Mutations in a minibinder against D-ribose pyranase

The binder covers a surface of Lachnospiraceae D-ribose pyranase made largely of loops, where prolines and hydrophobic side chains lie among charged ones. It is a 90-residue helical minibinder that faces this surface with its second and third helices. The structures and verdicts here all come from computer prediction, and none is an experimental measurement.

Target sequence: MITTKCVNAKIIGALAKCGHGDKVLIGSGNFPLDTQSNPEAEKVYVNLSGGVPTATQVLEAVLGMVHAEAAAVICPPQIKETPEVFADFRRCLGDVELTRCGRDEFYELCRESGVRLAIESADLRPFSNILLTVGVVREA

Starting binder: SGGDISPEELERLKERYRERMREAIRRLREHGGPEALALAERMQRYLNQFESIAESIEGDEESVDFLVDYARSALSFYEVELARIERLEQ

Predicted structure:
């Protein structure tokens, strides 16, 4: 087994092709991946059984492979209380900008041609979807 | 869109989903096994968050859809997890 953060061959292969500004979708187990993401995106279904894997686990694996410069989640801006899962996403993202948008806007973003990879988790937590924008690798 | 609902319709919607989540919690507590009680605690957190969202919204379509989607997701989680728990106990 390879010792990289992510070991899924299809995910690794798709991430290796992502450049600055390309996008990666991580959907819940209920996210309509086939109809609400770019048809040309690589589709990877890692859902095994309910809660395995979580969207947080998939996010950690992806962020171990690429830098994200931005992320988006489904939550209309007028909603004051955010889903519990967003705390997990915030911990994974650190200082990366997290933008909230309505469901229809999120689906439009997911269908854009810049979305190169769409991964379905088995997360059943409310609103456990996140769209990442790939950033720039910097020298240490 | 023109899909906003009246305050009366909003309150009925809130009460419908609130009762469904409360019933799920009651059934889990009556079930009583350690995994069922842990699931009841998680469902209580979801109900508390549902209540906080519900108190903060008006009848606009986007906010109501968000609340309904939240409740449906929580109830779907309950159903999947309860089925798993029941299989483990057989």
């Amino acid at each position: 087994m390879i010792t990289t953060k992510c070991v899924n061959a299809k995910i690794i292969g798709a991430l290796a092709k992502c450049g600055h500004g390309d996008k990666v979708l991580i959907g819940s187990g209920n996210f309509p991946l086939d109809t609400q993401s770019n048809p040309e995106a690589e589709k990877v279904y890692v859902n095994l059984s309910g809660g395995v894997p979580t969207a947080t686990q998939v996010l950690e694996a992806v962020l171990g492979m690429v830098h994200a410069e931005a992320a988006a989640v489904i939550c209309p801006p007028q909603i004051k209380e955010t889903p519990e899962v967003f705390a997990d996403f915030r911990r994974c993202l650190g200082d990366v900008e997290l933008t909230r948008c309505g469901r229809d806007e999120f689906y439009e973003l997911c269908r854009e041609s810049g979305v190169r990879l769409a991964i379905e988790s088995a997360d059943l937590r409310p609103f456990s979807n996140i769209l990442l924008t790939v950033g720039v690798v910097r020298e240490a | 869109s023109g899909g906003d609902i009246s305050p009366e319709e909003l309150e009925r919607l809130k009460e419908r989903y609130r009762e469904r989540m409360r019933e799920a919690i009651r059934r889990l507590r009556e079930h009583g096994g350690p995994e069922a009680l842990a699931l009841a605690e998680r469902m209580q957190r979801y109900l508390n968050q549902f209540e906080s969202i519900a108190e903060s919204i008006e009848g606009d379509e986007e906010s109501v859809d968000f609340l309904v989607d939240y409740a449906r997701s929580a109830l779907s989680f309950y159903e999947v997890e309860l089925a798993r728990i029941e299989r483990l106990e057989q």

Each mutant is made from, and compared with, the parent sequence, meaning the best design up to that point. All mutations are in the binder.

1. Y46A+D60L+E62Q+Y70I. Binder Y46 rests on target P126, and Y70 on P126 and F127. D60 and E62 hydrogen-bond to target Q78, with E62 also touching P76. The mutant is far inferior by the score and has no reliable docked position. Removing two rings from around P126 may be the cause, but the two polar changes could contribute as well.

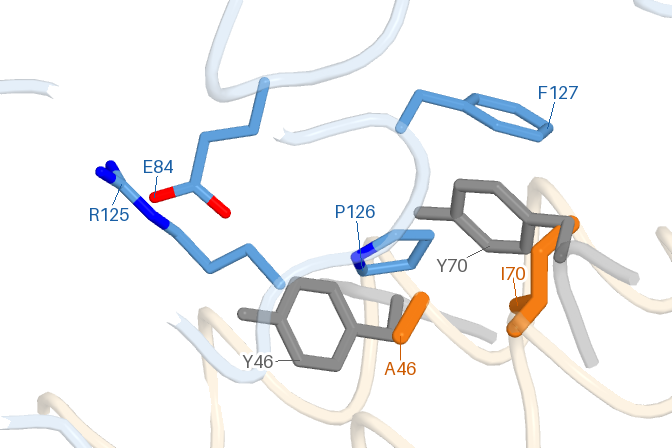
Y70I and Y46A near target E84, R125, P126 and F127, with old side chains gray, new ones orange and target residues blue. These views use one predicted model apiece and draw its polar contacts as dashes; the discussion ignores those that don't recur across predictions.

2. S52D+E62K. S52, on helix 2, lies against target E81, while E62, on helix 3, contacts P76 and Q78. By the score, this pair is superior, and it becomes the parent sequence. The binder shifts: D52 lies along target I79 and K80, bonding to both the backbone and the charged side chain of K80, and K62 forms a salt bridge with target D104. Binder R42 and Y46 take over target E84 from R45, although R42 also approaches the like-charged R125. The new charge pairs plausibly outweigh the lost bonds, which include that of binder D60 to Q78.

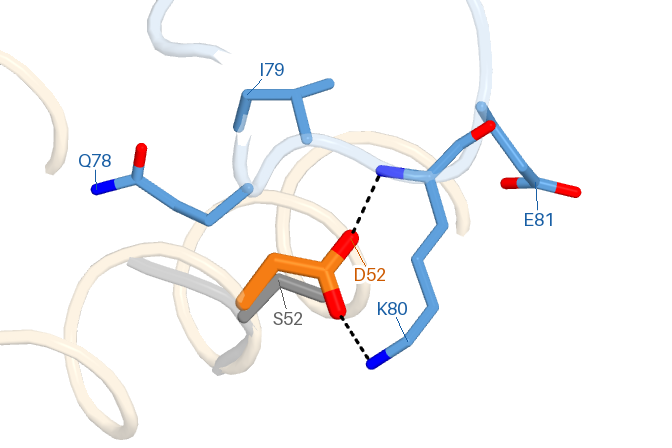
S52D beside target Q78, I79, K80 and E81.

3. D65Y. In the shifted pose, binder D65 only grazes target R103. The score rates the tyrosine as inferior, and it is dropped. Y65 finds no lasting partner. The contacts explain little, though a negative charge near R103 may help even without a close bond.

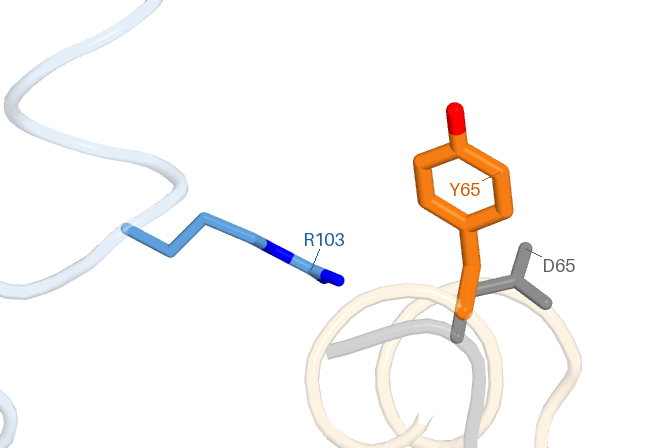
D65Y near target R103.

4. G2L. G2 sits in the binder's N-terminal loop, with no regular contact to the target. The score is essentially unchanged, and the parent sequence stays. Leucine makes no contact either, which fits a position outside the interface.

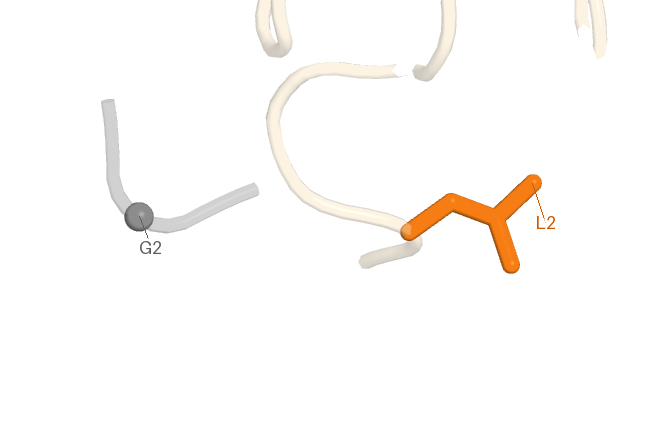
G2L, with no target residue near enough to draw.

5. L13F+R45A+D52A+D69E. L13, on helix 1, is off the interface, and R45 brushes target E81. D52 holds target K80, and D69 pairs with target R103. This mutant proves far inferior by the score. F13 remains out of contact, while A45, A52 and E69 only skim target E81, Q78 and Y107, respectively. Binder E55 also loses a salt bridge to K80, so release of that lysine is a likely cause.

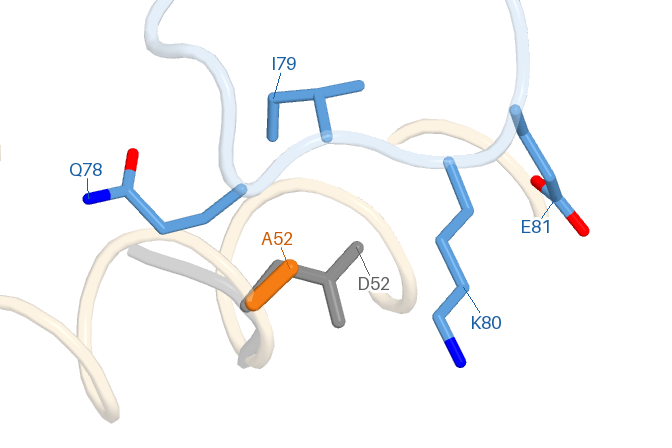
D52A beside target Q78, I79, K80 and E81.

6. F66W. Binder F66, on helix 3, nestles among target P76, R103 and F127. The two rings come out about level, so phenylalanine stays. W66 keeps P76 and R103 but trades F127 for Q78, and binder S73 gains a hydrogen bond to target N30. The site appears to accept a larger ring without rewarding it.

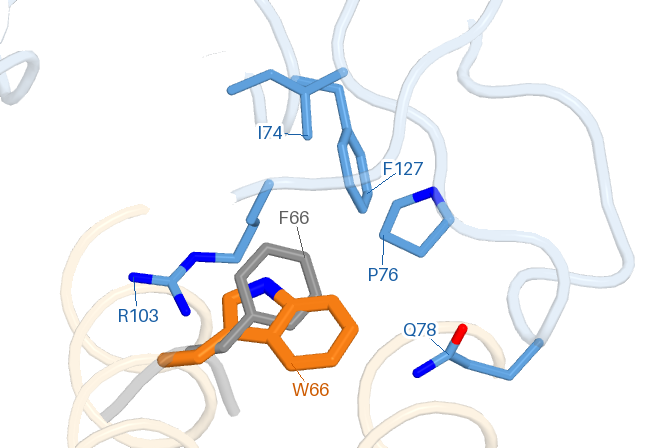
F66W among target I74, P76, Q78, R103 and F127.

7. G2L+I53Y+D69I+R84E. Binder G2 and R84 have no stable contacts, I53 leans on target I79, and D69 forms a salt bridge with target R103. The combination is superior by the score, and all four mutations enter the parent sequence. Y53 reaches target P76 and hydrogen-bonds to R103, I69 just grazes target N30, and positions 2 and 84 stay out of contact. Binder S63 now bonds to R103, S73 bonds to N30 and F66 reaches target I74, while the E55 link to K80 and the S56 bond to Q78 disappear. The tyrosine is a plausible contributor, but its share cannot be separated.

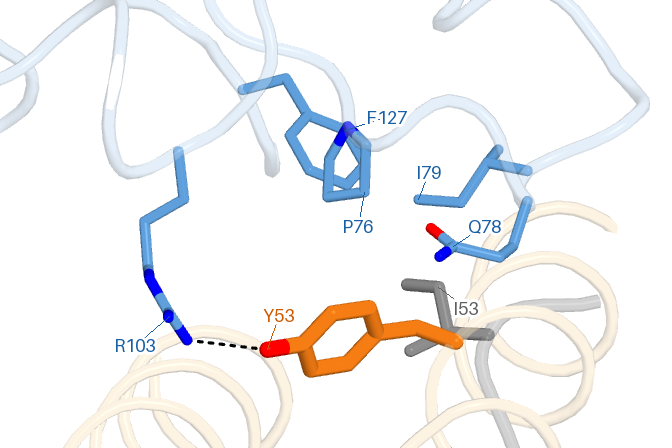
I53Y with target P76, Q78, I79, R103 and F127.

8. R45K+F77Y. Binder R45 now forms a salt bridge with target E81, and F77 lies across target L124 and R125. Conservative as they are, these mutations are inferior by the score. Y77 keeps the same neighbors, but K45 moves its salt bridge to target E84, and binder R42 and Y46 lose their bonds to that residue. Lysine may disturb an arrangement in which each glutamate has its own arginine, although the added hydroxyl at 77 could also matter.

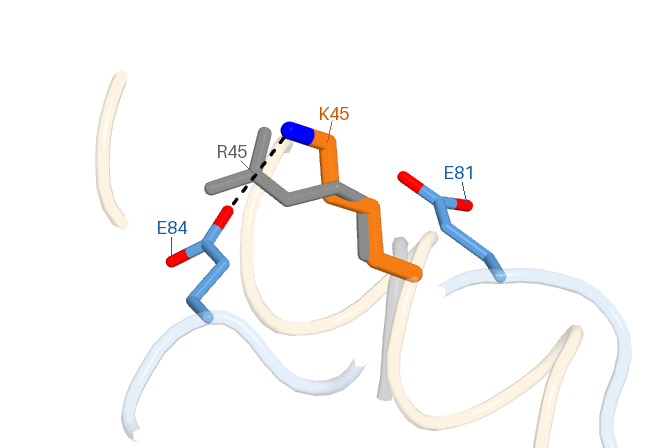
R45K near target E81 and E84.

9. D52G+K62Q+Y70R+S73W. D52 grips target K80, K62 has a backbone hydrogen bond with target R103, and Y70 covers target P126 and F127. S73 bonds to target N30 and the L124 backbone. The result is far inferior by the score, with no dependable pose. Possible reasons include the missing aspartate, a charge placed on a hydrophobic patch, and a bulky ring where a serine fits.

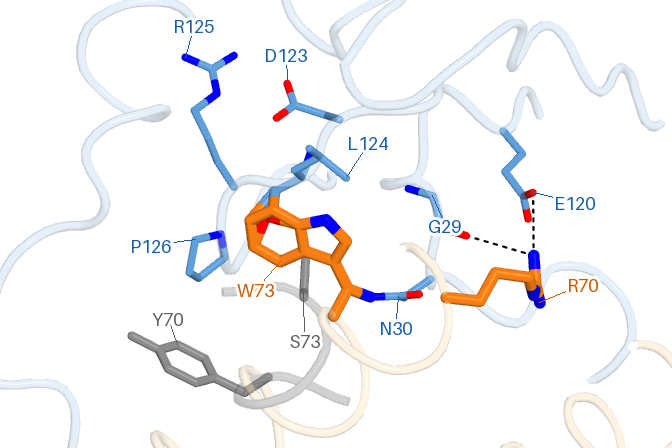
S73W and Y70R near target N30, L124, R125 and P126.

10. D52S. This restores the starting residue in place of the aspartate that touches target I79 and bonds to K80. By the score, the reversion is far inferior. S52 makes only glancing contact with target Q78 and I79. This single mutation shows how much the parent sequence depends on D52, probably because serine is too short and lacks the charge to hold K80.

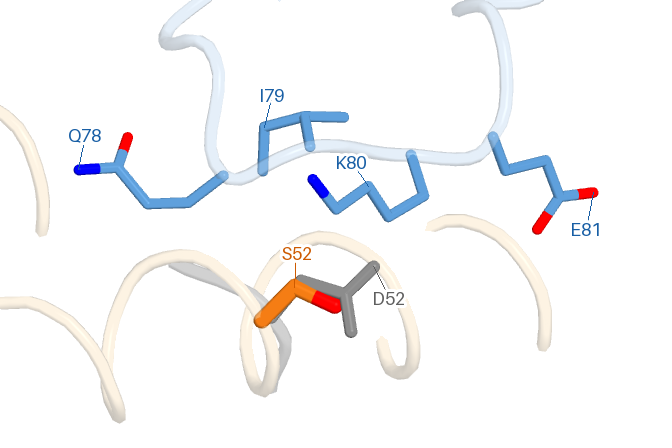
D52S beside target Q78, I79, K80 and E81.

11. K62L+Y70F+A74F+F77L. On helix 3, K62 contacts target R103, Y70 covers P126 and F127, A74 is at the fringe of L124 and P126, and F77 rests on L124 and R125. The score hardly moves, and none of the four is kept. L62 lies against target R103 and Y107, F70 and L77 retain their predecessors' partners, and F74 finds none. Binder S56 regains its bond to target Q78, while S73 loses its bond to L124. This face seems tolerant of hydrophobic swaps, though gains and losses may cancel.

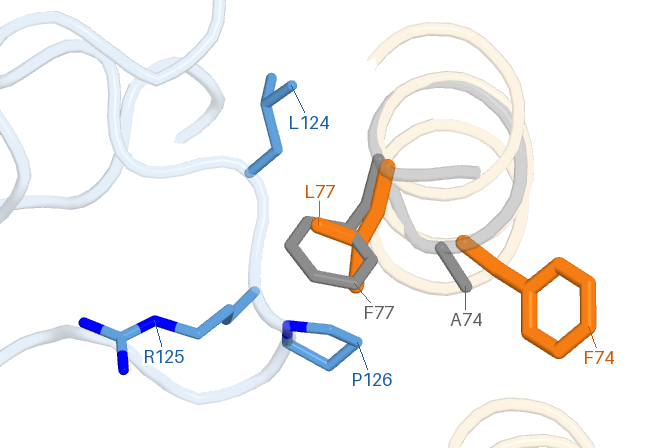
F77L and A74F near target L124, R125 and P126.

12. D52S+Y53F. D52 secures target K80, while its neighbor Y53 sits on target P76 and bonds to R103. The double mutant is far inferior by the score and cannot be placed with confidence. D52S is already very costly alone, so little can be inferred about the Y53 hydroxyl.

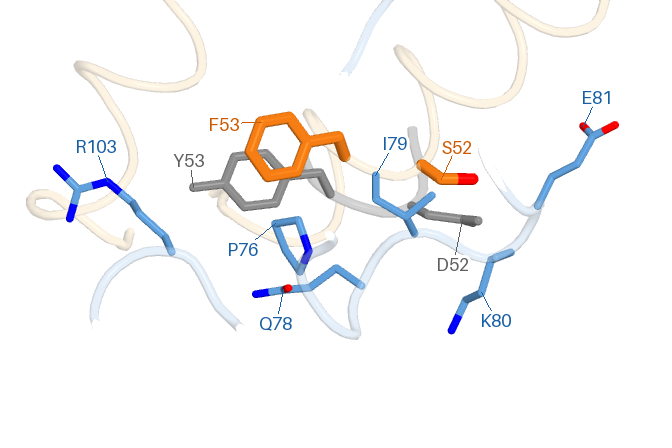
Y53F and D52S near target P76, I79, K80 and R103.

13. R45N+Y46N+K62Q+S63W. R45 pairs with target E81, Y46 touches target E84 and P126, and K62 and S63 both bond to target R103. The score marks this mutant as far inferior. The binder docks differently, with W63 against target I74, C75, P76, G102, R103 and F127. Q62 scarcely reaches R103, and neither asparagine holds a contact. The tryptophan's broad packing apparently cannot make up for the losses on helix 2, and may itself displace the binder.

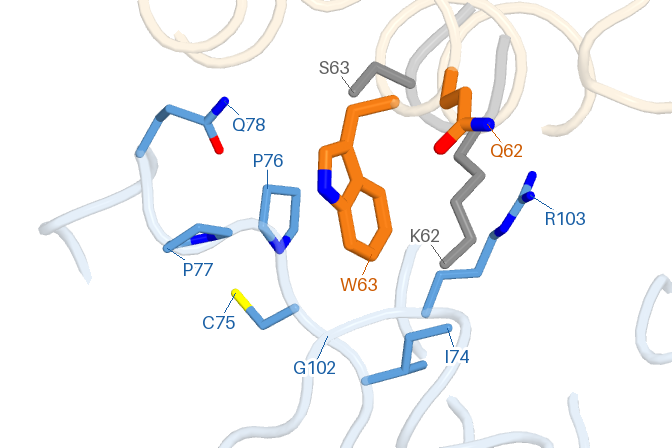
S63W and K62Q near target I74, P76, G102 and R103.

14. R45E+D52N+Y53F+F66Y. R45 and D52 form salt bridges with target E81 and K80. Y53 and F66 both contact target P76 and R103, with F66 also touching I74 and F127. Here the outcome is far inferior by the score, and no trustworthy complex emerges. Reversing one charge and neutralizing another probably undoes the match to K80 and E81, leaving the effect of the ring changes unknown.

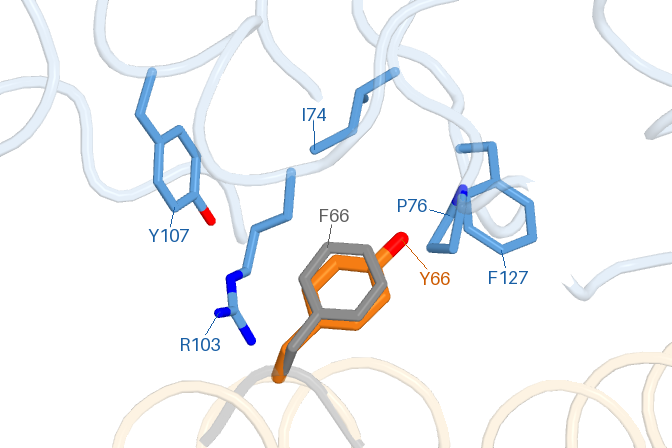
F66Y among target I74, P76, R103, Y107 and F127.

15. Y46W+S56T. Y46 hydrogen-bonds to target E84 and rests on P126, and S56 touches target Q78. The mutant roughly ties with the parent sequence, which is retained. W46 spreads over target E84, R125 and P126 without that hydrogen bond, while T56 adds one to Q78. The new contacts may simply balance the lost one.

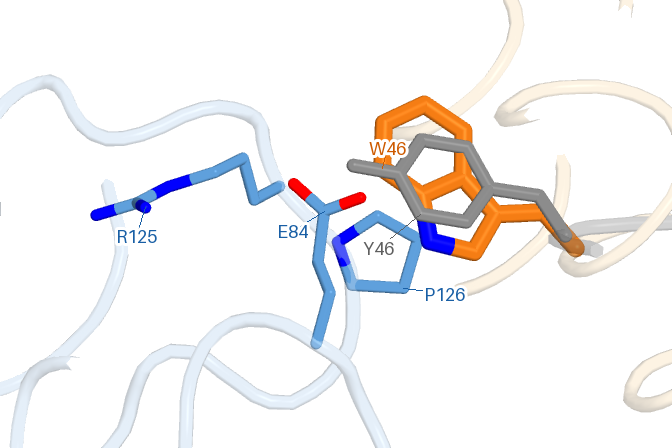
Y46W against target E84, R125 and P126.

16. Y46I+S63D. The mutations replace the tyrosine at target E84 and P126 and the serine that bonds to target R103. Neither sequence has a clear edge by the score, so the parent stays. I46 keeps only P126, and D63 forms a salt bridge with R103 as binder Y53 loses its bond there. Hydrophobic contact with P126 may be enough at 46, unless the new salt bridge masks a loss.

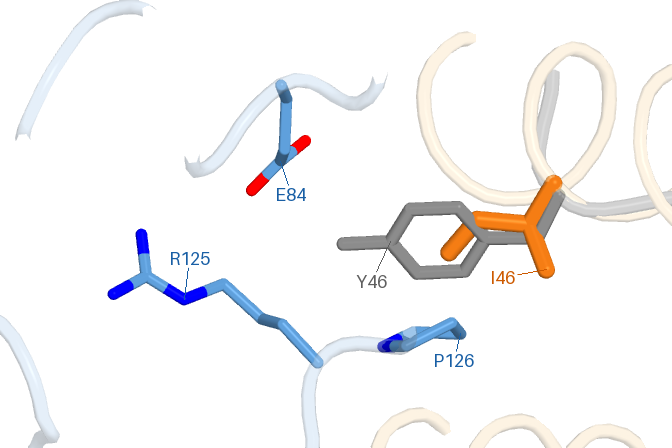
Y46I against target E84, R125 and P126.

17. Y46A+D52W+Y70M+S73A. Y46 and Y70 flank target P126, D52 holds target K80, and S73 bonds to target N30 and L124. This set is far inferior by the score, and its placement on the target is uncertain. Loss of D52 could account for that, and removing both rings and the serine hydroxyl may add to it.

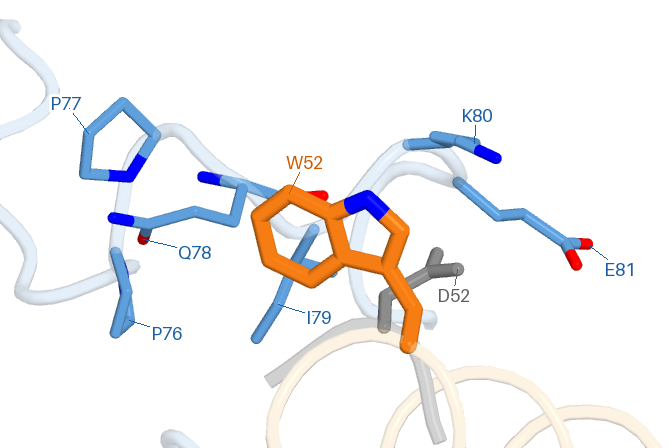
D52W beside the target loop from P76 to E81.

18. Y70F. Binder Y70 lies on target P126 and F127, with no hydrogen bond to the target. Phenylalanine is superior by the score and joins the parent sequence. F70 touches the same residues, so the contacts alone do not explain the gain, but shedding an unpaired hydroxyl should suit a nonpolar patch. The same mutation is part of mutant 11, where its companions may offset the benefit.

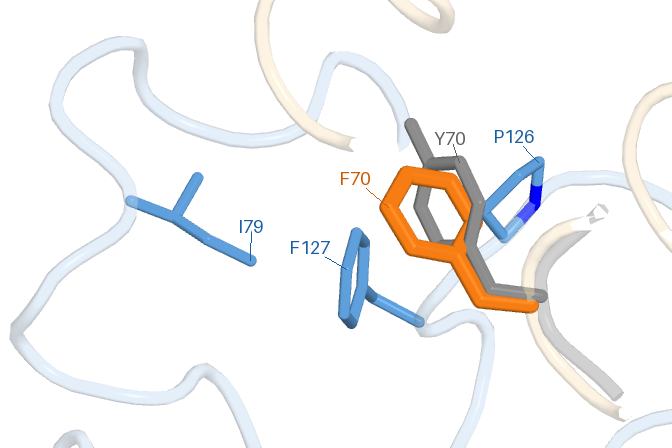
Y70F with target I79, P126 and F127.

19. R42N+R45A+I69G+F70N. R42 and R45 pair with target E84 and E81, I69 brushes target N30, and F70 covers target P126 and F127. By the score, the mutant is far inferior, with no convincing pose. It removes two salt bridges and a hydrophobic contact at once, and glycine may also loosen helix 3.

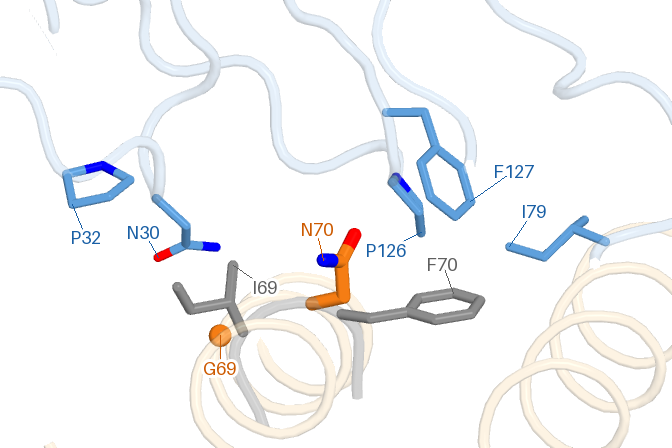
F70N and I69G near target N30, P32, I79, P126 and F127.

The best design overall is mutant 18, which carries G2L+S52D+I53Y+E62K+D69I+Y70F+R84E. It is far superior to the starting binder by the score, and its interface is predicted with confidence.

Final binder: SLGDISPEELERLKERYRERMREAIRRLREHGGPEALALAERMQRYLNQFEDYAESIEGDEKSVDFLVIFARSALSFYEVELAEIERLEQ

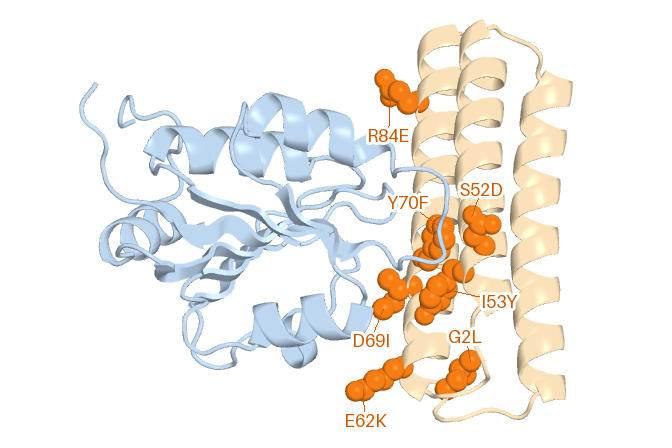
The final complex, with the target pale blue, the binder pale orange and the side chains that differ from the start as orange spheres.

On helix 2, the predictions favor charges that complement the target. The clearest case is aspartate at binder position 52, which engages both the side chain and backbone of target K80. Every mutant that replaces it is far inferior, including the single change to serine. Arginines at 42 and 45 pair with target E84 and E81, though neither is tested alone. Position 46 suits a sizable hydrophobic side chain against target P126, and Y53 ends up lying on target P76 and I79.

On helix 3, the predictions favor nonpolar packing: phenylalanine or tryptophan at 66 near target P76 and R103, phenylalanine over tyrosine at 70 on P126 and F127, and a hydrophobic residue at 77 on L124. Small polar side chains fit at 63, facing target R103, and at 73, facing N30 and the L124 backbone.

The changes to avoid are losing D52 and putting tyrosine at 65. On the weaker evidence of combined mutations, the predictions also disfavor replacing the two arginines, stripping the hydrophobic cover from target P126, and placing tryptophan at 63 or 73.